Target, an Amphi-Trp domain-containing protein from Planctomycetota: MTESRSHAVRLTFAEEADLEDERLRETVLAAAHGIAERTGVELERVSIDDRRLEINVKGPQILSLGLAAELRRNTDQWHRDGRGVPLWIAPDPPRDDPGSDDP

Starting antibody Fv, numbered sequentially along its heavy chain (HC) and light chain (LC) separately: VH: QVQLVQSGAEVKKPGASVKVSCKASGYTFTNLYMNWVRQAPRQGLEWMGMINPRNGETRYAQKFKDRVTMTRDTSTSTVYMELSSLRSEDTAVYYCARNLGFTNIFPPDYWGQGTLVTVSS VL: DIVMTQTPLSLSVTPGQPASISCRSSESLLDEDGYSLLYWYLHKPGQPPQLLIYLASYRYSGVPDRFSGSGSGTDFTLKISRVEAEDVGVYYCMQSLEYPYTFGGGTKVEIK

Computed backbone of the complex, before any changes:
Amino acid sequence: MTESRSHAVRLTFAEEADLEDERLRETVLAAAHGIAERTGVELERVSIDDRRLEINVKGPQILSLGLAAELRRNTDQWHRDGRGVPLWIAPDPPRDDPGSDDP
Amino acid sequence: QVQLVQSGAEVKKPGASVKVSCKASGYTFTNLYMNWVRQAPRQGLEWMGMINPRNGETRYAQKFKDRVTMTRDTSTSTVYMELSSLRSEDTAVYYCARNLGFTNIFPPDYWGQGTLVTVSS
Amino acid sequence: DIVMTQTPLSLSVTPGQPASISCRSSESLLDEDGYSLLYWYLHKPGQPPQLLIYLASYRYSGVPDRFSGSGSGTDFTLKISRVEAEDVGVYYCMQSLEYPYTFGGGTKVEIK
Repeated sequence: MTESRSHAVRLTFAEEADLEDERLRETVLAAAHGIAERTGVELERVSIDDRRLEINVKGPQILSLGLAAELRRNTDQWHRDGRGVPLWIAPDPPRDDPGSDDP
Repeated sequence: QVQLVQSGAEVKKPGASVKVSCKASGYTFTNLYMNWVRQAPRQGLEWMGMINPRNGETRYAQKFKDRVTMTRDTSTSTVYMELSSLRSEDTAVYYCARNLGFTNIFPPDYWGQGTLVTVSS
Repeated sequence: DIVMTQTPLSLSVTPGQPASISCRSSESLLDEDGYSLLYWYLHKPGQPPQLLIYLASYRYSGVPDRFSGSGSGTDFTLKISRVEAEDVGVYYCMQSLEYPYTFGGGTKVEIK
């Protein structure tokens, strides 16, 4: 029973982020895959839709939250350095009924 | 599967040094910080510092910075913690514990079995 | 250093009854993303510490749902809805917002 559940996490792009810029989307997606490869985290899906990045990560929920935090900080810094404006708005707060990390 | 296997118990005299090892397996050693945490008898847990095994950079709690040295050997996937000028108050179980990733949102999630260091006259 | 204060220092609990442990930090543990960087560990005799709760309220893998964490900023609570014999040990809160990482003084939970 070590087959992991997947946990989704969502990051919302700031209004200042130009999602018509394909380079921006490609960089964000590549960063997510790069972090996963570096850390051994297994991604099921990474997608951008309706100004949100959604990341589905196999395993305990802490992995999805940690990957999202690392991605947010790295890409926000890159975007601020290059464009002078934020990439992301604040993440949604934890749910009132937090999930279990059980597989 | 992740494993952290520490070296065996040590008995030391005051003024000596001890070097505890922690061998990691089951993940990419250089990707994650390694912490050292100790617990003296009837005391709480005390964080001593951490090492980034990719580049060897360390952060030490101020209490220990003049006496502790943390190193790693990437060829053997092993971190080391050396504590010098030992005192009886340093009698404790010493744990290595890995983080998930390099941000502070990641807590230590896997701990080694612990290494008892006894400092007695 | 951020000081973590736990209360009570010990609990004797009748099996099946609830338990509640408080942790208070000397500074807010909110990070820039709105998470409280607060963690709960159980240290059973003869075992390494085990992670129970991360980010104040998320249960770690394999942790029974009778454990729950709550709180934000400076005031945090760990609740055990029905204490079992396997829950005996010392519970610690830990913060990771600033170096050095610091633990609360611990709360020993015993069955009476």

All structures and binding effects described here are computed predictions, not measurements.

## HC G101F

HC G101F, assessed against the target, gives a predicted loss in affinity. The glycine, in CDR-H3, has no consistent contact with the target, and the mutant cannot be placed reliably. A phenyl ring may crowd the loop, or the backbone may need glycine's flexibility. The starting design is kept.

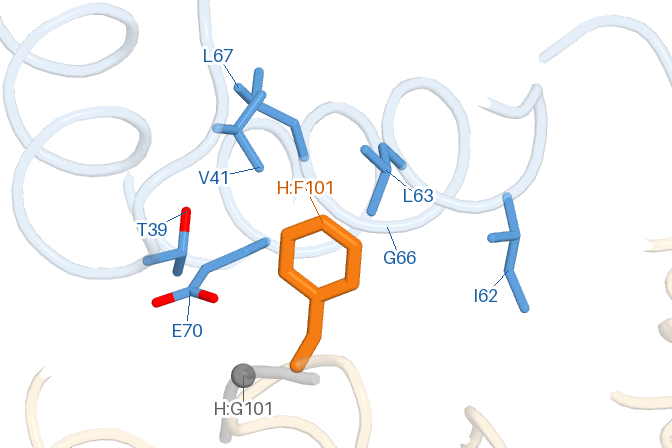
HC G101F near target T39, I62, L63 and G66, with the old residue in gray, the new side chain in orange and target residues in blue. Only one of the repeated predictions is pictured each time, with dashes for its possible hydrogen bonds; some don't hold up in repeat predictions, and the text doesn't count them.

## HC F102K

If HC F102K were made in the starting design, binding would probably be compromised. This CDR-H3 phenylalanine only grazes target R38 and E70, and the mutant has no dependable bound structure, so the contacts do not explain the loss. The mutation is set aside.

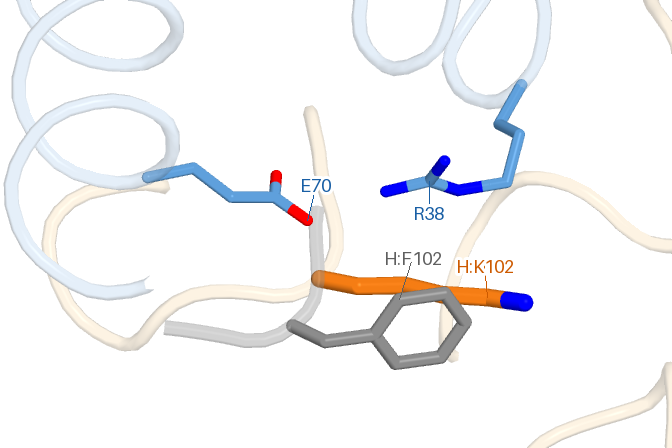
HC F102K beside target R38 and E70.

## LC Y58H

For the LC Y58H mutant, predicted binding is weaker than that of the starting design, which stays in place. The CDR-L2 tyrosine rests against target Q61, L65 and P94. Histidine's smaller, more polar ring may suit this partly nonpolar patch less well, although its own contacts are uncertain.

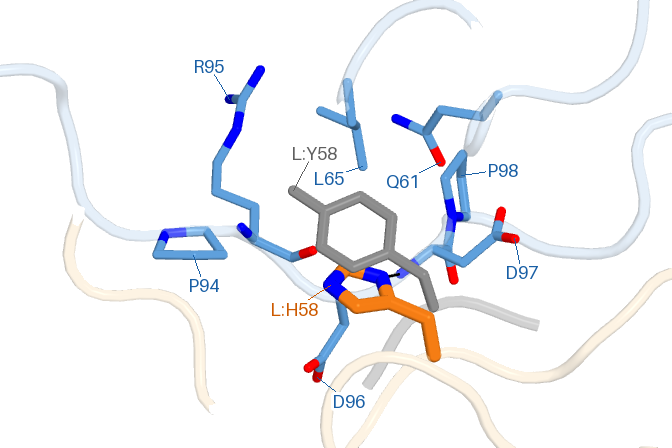
LC Y58H with target Q61, L65 and P94 through P98.

## HC T103M

HC T103M produces tighter predicted binding than the starting design. Threonine at this CDR-H3 position touches only target E70, whereas methionine keeps that contact and also reaches T39 and G66. Its long, flexible side chain probably covers helix surface left open by the absence of a side chain at target G66.

Elsewhere, HC F106 gains contact with target I62 and LC D33 with target A69, while LC D31 loses its salt bridge to target R73. The mutation is carried forward.

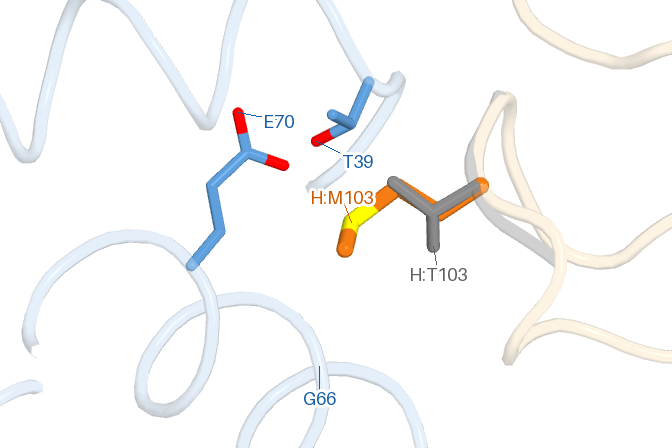
HC T103M with target T39, G66 and E70, the old binder superimposed on the new pose.

## HC N31Y

Added to the HC T103M design, HC N31Y shows a large loss in computed affinity and is dropped. The CDR-H1 asparagine only brushes target T39 and G40. There may be too little room for tyrosine at this edge of the interface, but the mutant's placement is too uncertain to tell.

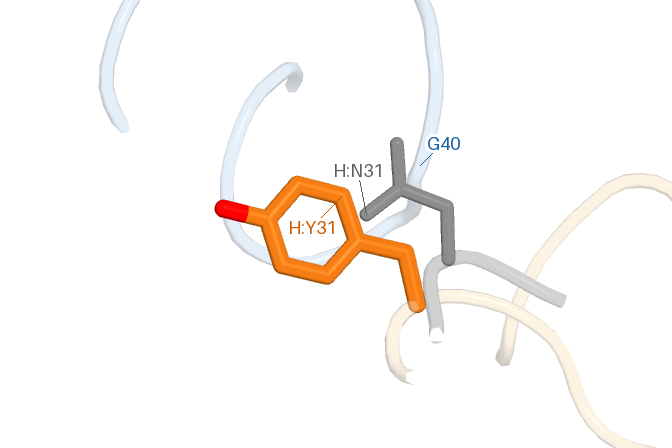
HC N31Y near target G40, superimposed on the earlier design's pose.

## LC Y54R

With LC Y54R, binding would probably be severely compromised. In the best design so far, this framework tyrosine lies against target I62 and D101, hydrogen bonding to D101 and to the backbone of I62. Arginine could in principle pair with the aspartate, yet no reliable complex emerges. The likely cost is the aromatic surface against target I62, and the tyrosine stays.

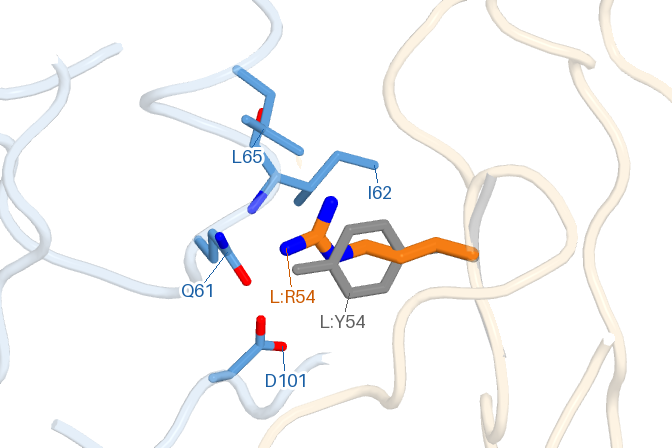
LC Y54R with target Q61, I62, L65 and D101, superimposed on the earlier design's pose.

## LC D33T

The LC D33T mutant is predicted to bind more weakly than the best design so far. In that design, the CDR-L1 aspartate touches target A69 and forms a salt bridge with target R73. Threonine's contacts cannot be assigned, but a neutral side chain cannot supply that charge pairing, which may account for the loss. Aspartate is retained.

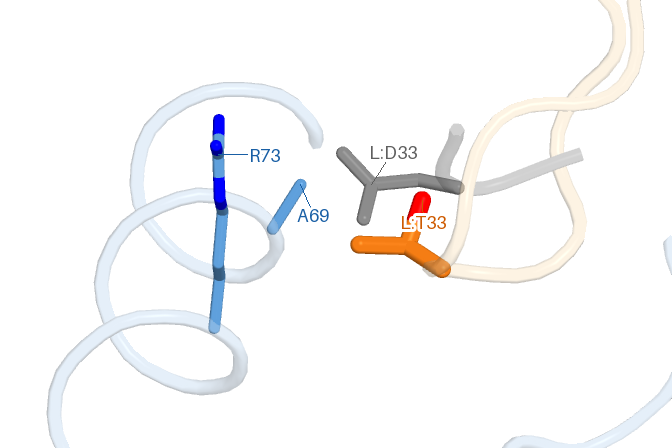
LC D33T beside target A69 and R73.

## HC F102K with HC T103M

HC F102K, now made alongside HC T103M, produces much tighter predicted binding than the best design so far. In this background the phenylalanine already sits against target T39 and shares a backbone-to-backbone hydrogen bond with it. Lysine does the same, so the contacts do not explain the gain.

The same mutation was unfavorable in the starting design, which suggests that HC M103 changes how the loop sits and what its neighbor can usefully be. Both mutations are carried forward.

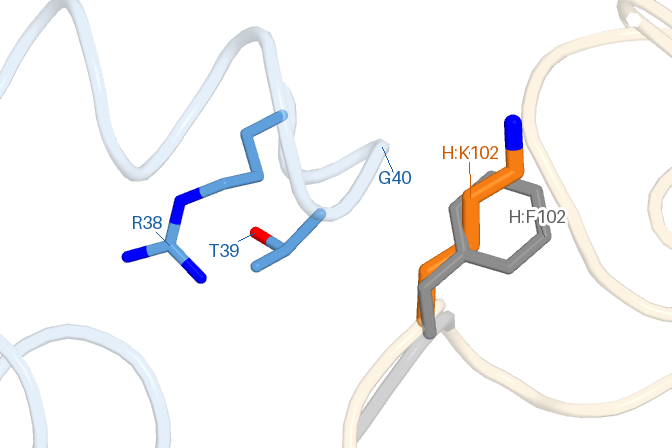
HC F102K with target R38, T39 and G40.

## LC D33M

LC D33M brings a large loss in predicted affinity and is not kept. Methionine still touches target A69 and also reaches R72, but the salt bridge to target R73 disappears, as does the one from neighboring LC E32. Together with the threonine mutant, this suggests that the position needs its negative charge and that nonpolar contact is a poor substitute.

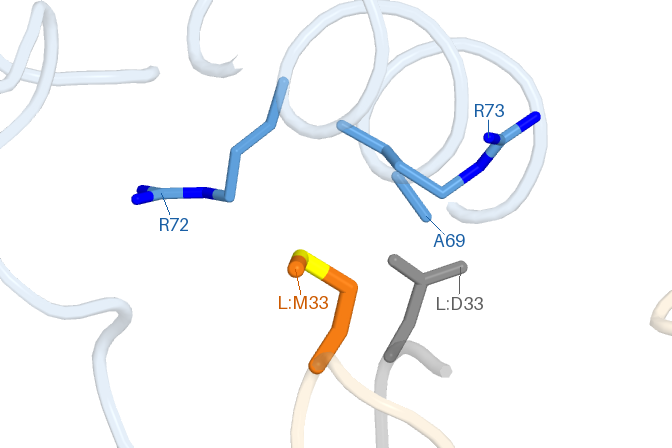
LC D33M beside target A69, R72 and R73.

## HC G101F with HC F102K and T103M

If HC G101F were added to the double mutant, binding would probably be badly compromised. The glycine now lightly touches target T39, and the phenylalanine mutant again yields no trustworthy complex. A loss in both backgrounds points to a need for compactness or backbone freedom here. Glycine stays.

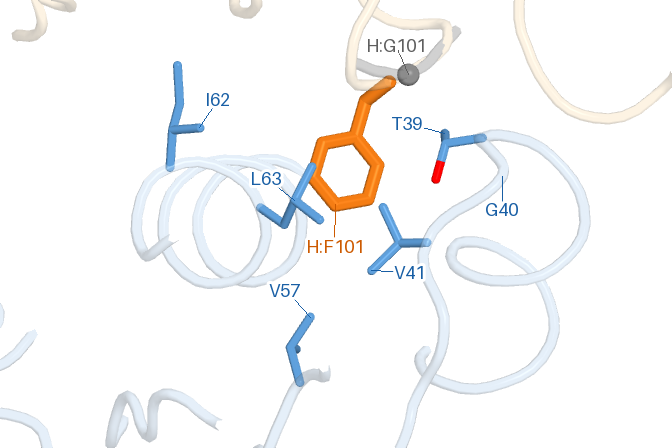
HC G101F with target T39, G40, V41, V57, I62 and L63, superimposed on the earlier design's pose.

## HC M103V

For HC M103V, modelled binding is far weaker than that of the best design so far. Like the original threonine, valine is short and branched and reaches only target E70, giving up T39 and G66. HC K102 also loses its backbone hydrogen bond to target T39, HC F106 its contact with target V41, and LC E32 its packing against target R73.

A new contact from HC L100 to target I62 and a salt bridge from LC D33 to target R72 do not compensate. Methionine is kept, and its reach appears to matter more than nonpolar character alone.

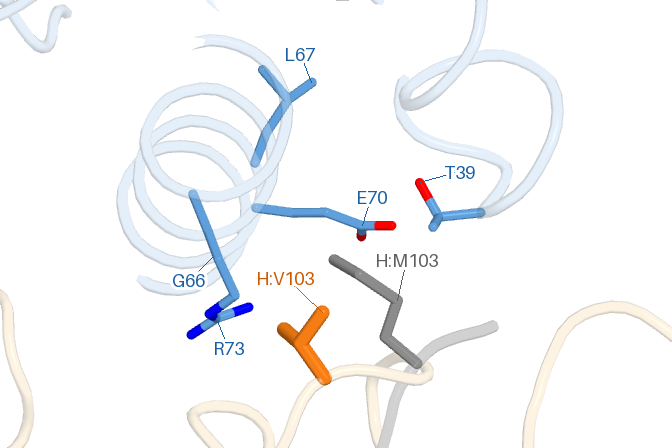
HC M103V with target T39, G66, L67, E70 and R73.

## HC M103R

HC M103R produces far looser predicted binding than the best design so far and is discarded. Arginine is long and might pair with target E70, but the mutant has no well-defined placement. Its charged tip probably fits poorly where methionine lies across target T39, G66 and E70, with the positive R73 nearby.

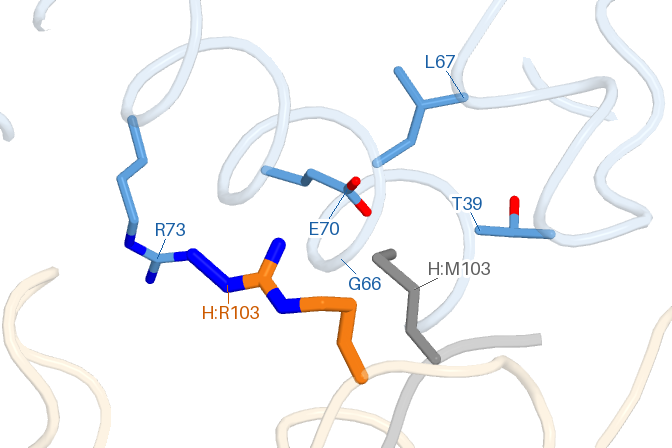
HC M103R with target T39, G66, L67, E70 and R73.

## HC K102T

HC K102T registers a large drop in computed affinity. Lysine lies against target T39 and hydrogen bonds to it through the backbone, whereas threonine only skims it. HC F106 loses target V41 and LC L55 loses target I62, although HC L100 gains I62 and LC D33 gains a salt bridge to target R72.

Both phenylalanine and lysine support the backbone bond when HC M103 is present, so threonine's branching close to the main chain may disturb the loop's shape. Lysine is retained.

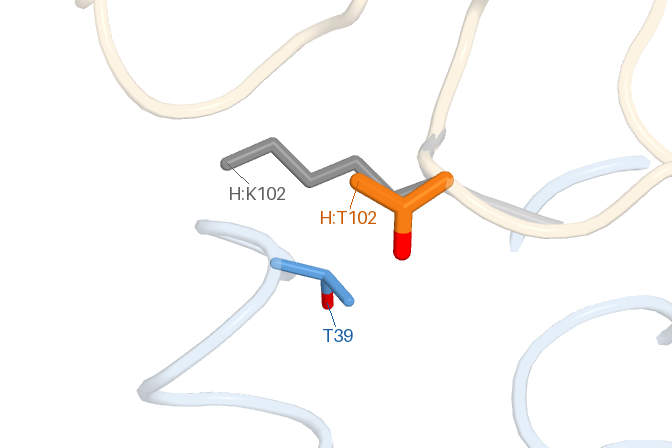
HC K102T beside target T39, the old binder superimposed on the new pose.

## LC Y58M

If LC Y58M were made, binding would probably be about unchanged. Tyrosine rests on target Q61 and L65, while methionine makes only glancing contact with target Q61, R95 and D96. The ring's packing thus seems dispensable in this background, and the earlier histidine result may reflect polarity more than lost contact. With no predicted gain, the tyrosine stays.

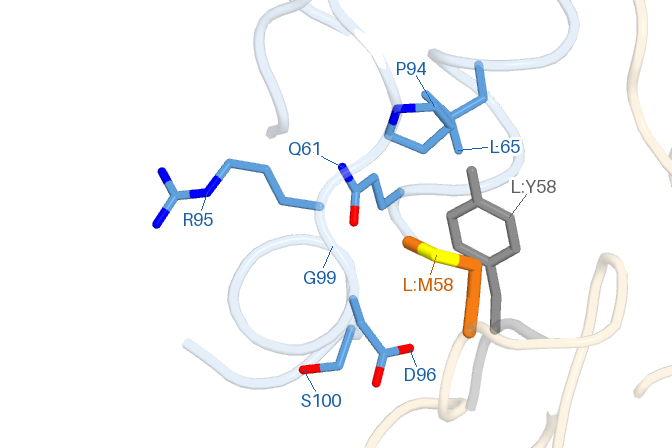
LC Y58M with target Q61, L65, P94, R95 and D96.

## HC F106M

The HC F106M mutant is expected to bind far more weakly than the best design so far. The CDR-H3 phenylalanine covers target V41, I62, L63 and G66, of which methionine keeps only I62 and L63. HC K102 loses its backbone bond to target T39, and HC M103 trades target E70 for L67.

New contacts from HC N31 to target G40 and HC L100 to target I62 do not make up the difference. The broad, rigid ring probably both fills this hydrophobic patch and steadies the loop, and it is kept.

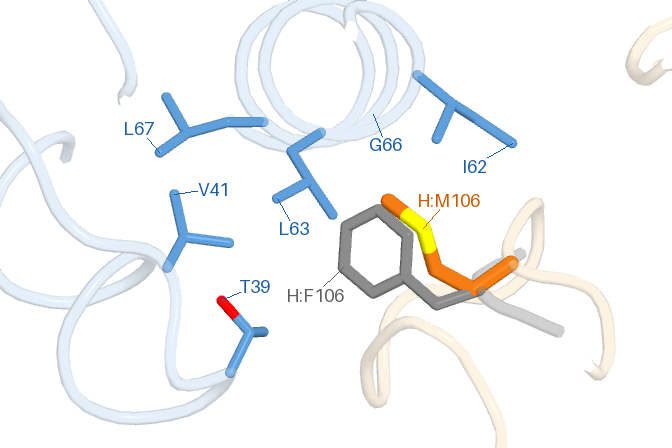
HC F106M with target T39, V41, I62, L63, G66 and L67.

## HC M103Y

HC M103Y produces much looser predicted binding than the best design so far and is not adopted. No credible bound structure shows what replaces methionine's contacts with target T39, G66 and E70. A rigid, bulky ring may be unable to follow the surface that a slender chain fits.

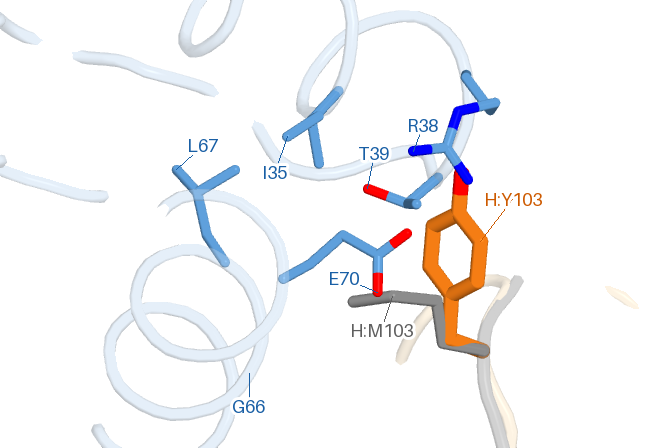
HC M103Y with target I35, R38, T39, G66, L67 and E70, superimposed on the earlier design's pose.

## What the target wants from a binder

The best design overall carries HC F102K and HC T103M. It is predicted to bind far better than the starting design, with moderate confidence in the modelled interface.

Final design: VH: QVQLVQSGAEVKKPGASVKVSCKASGYTFTNLYMNWVRQAPRQGLEWMGMINPRNGETRYAQKFKDRVTMTRDTSTSTVYMELSSLRSEDTAVYYCARNLGKMNIFPPDYWGQGTLVTVSS VL: DIVMTQTPLSLSVTPGQPASISCRSSESLLDEDGYSLLYWYLHKPGQPPQLLIYLASYRYSGVPDRFSGSGSGTDFTLKISRVEAEDVGVYYCMQSLEYPYTFGGGTKVEIK

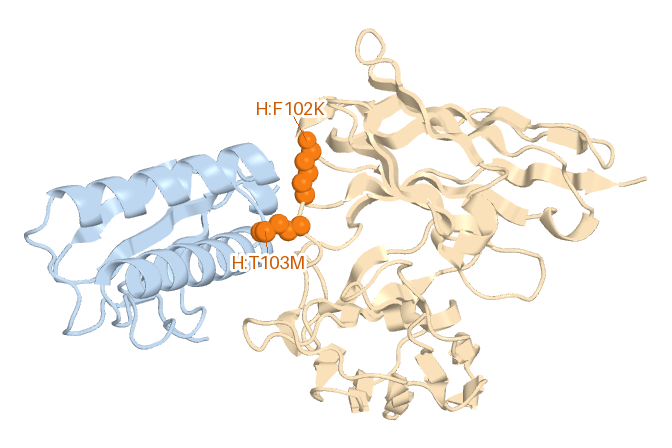
The final complex, with the target in pale blue, the binder in pale orange and the side chains of HC K102 and M103 as orange spheres.

The predictions favor a CDR-H3 that spans target T39, V41 and the helix face from I62 to E70. They prefer an aromatic ring at HC 106 for the hydrophobic patch, and a long, flexible, uncharged methionine at HC 103. HC 102 supplies a backbone hydrogen bond to target T39, with lysine favored only once HC M103 is present. HC 101 is best left as glycine.

On the light chain, they favor acidic LC E32 and D33 facing target R73, and LC Y54 against target I62. LC 58 is more tolerant, accepting methionine, although histidine fares worse in the starting design.

The predictions argue against aromatic bulk at HC 31 and 101, threonine at HC 102, short branched, charged or aromatic residues at HC 103, and methionine at HC 106. They also disfavor neutralizing LC D33 or replacing the ring of LC Y54 with arginine.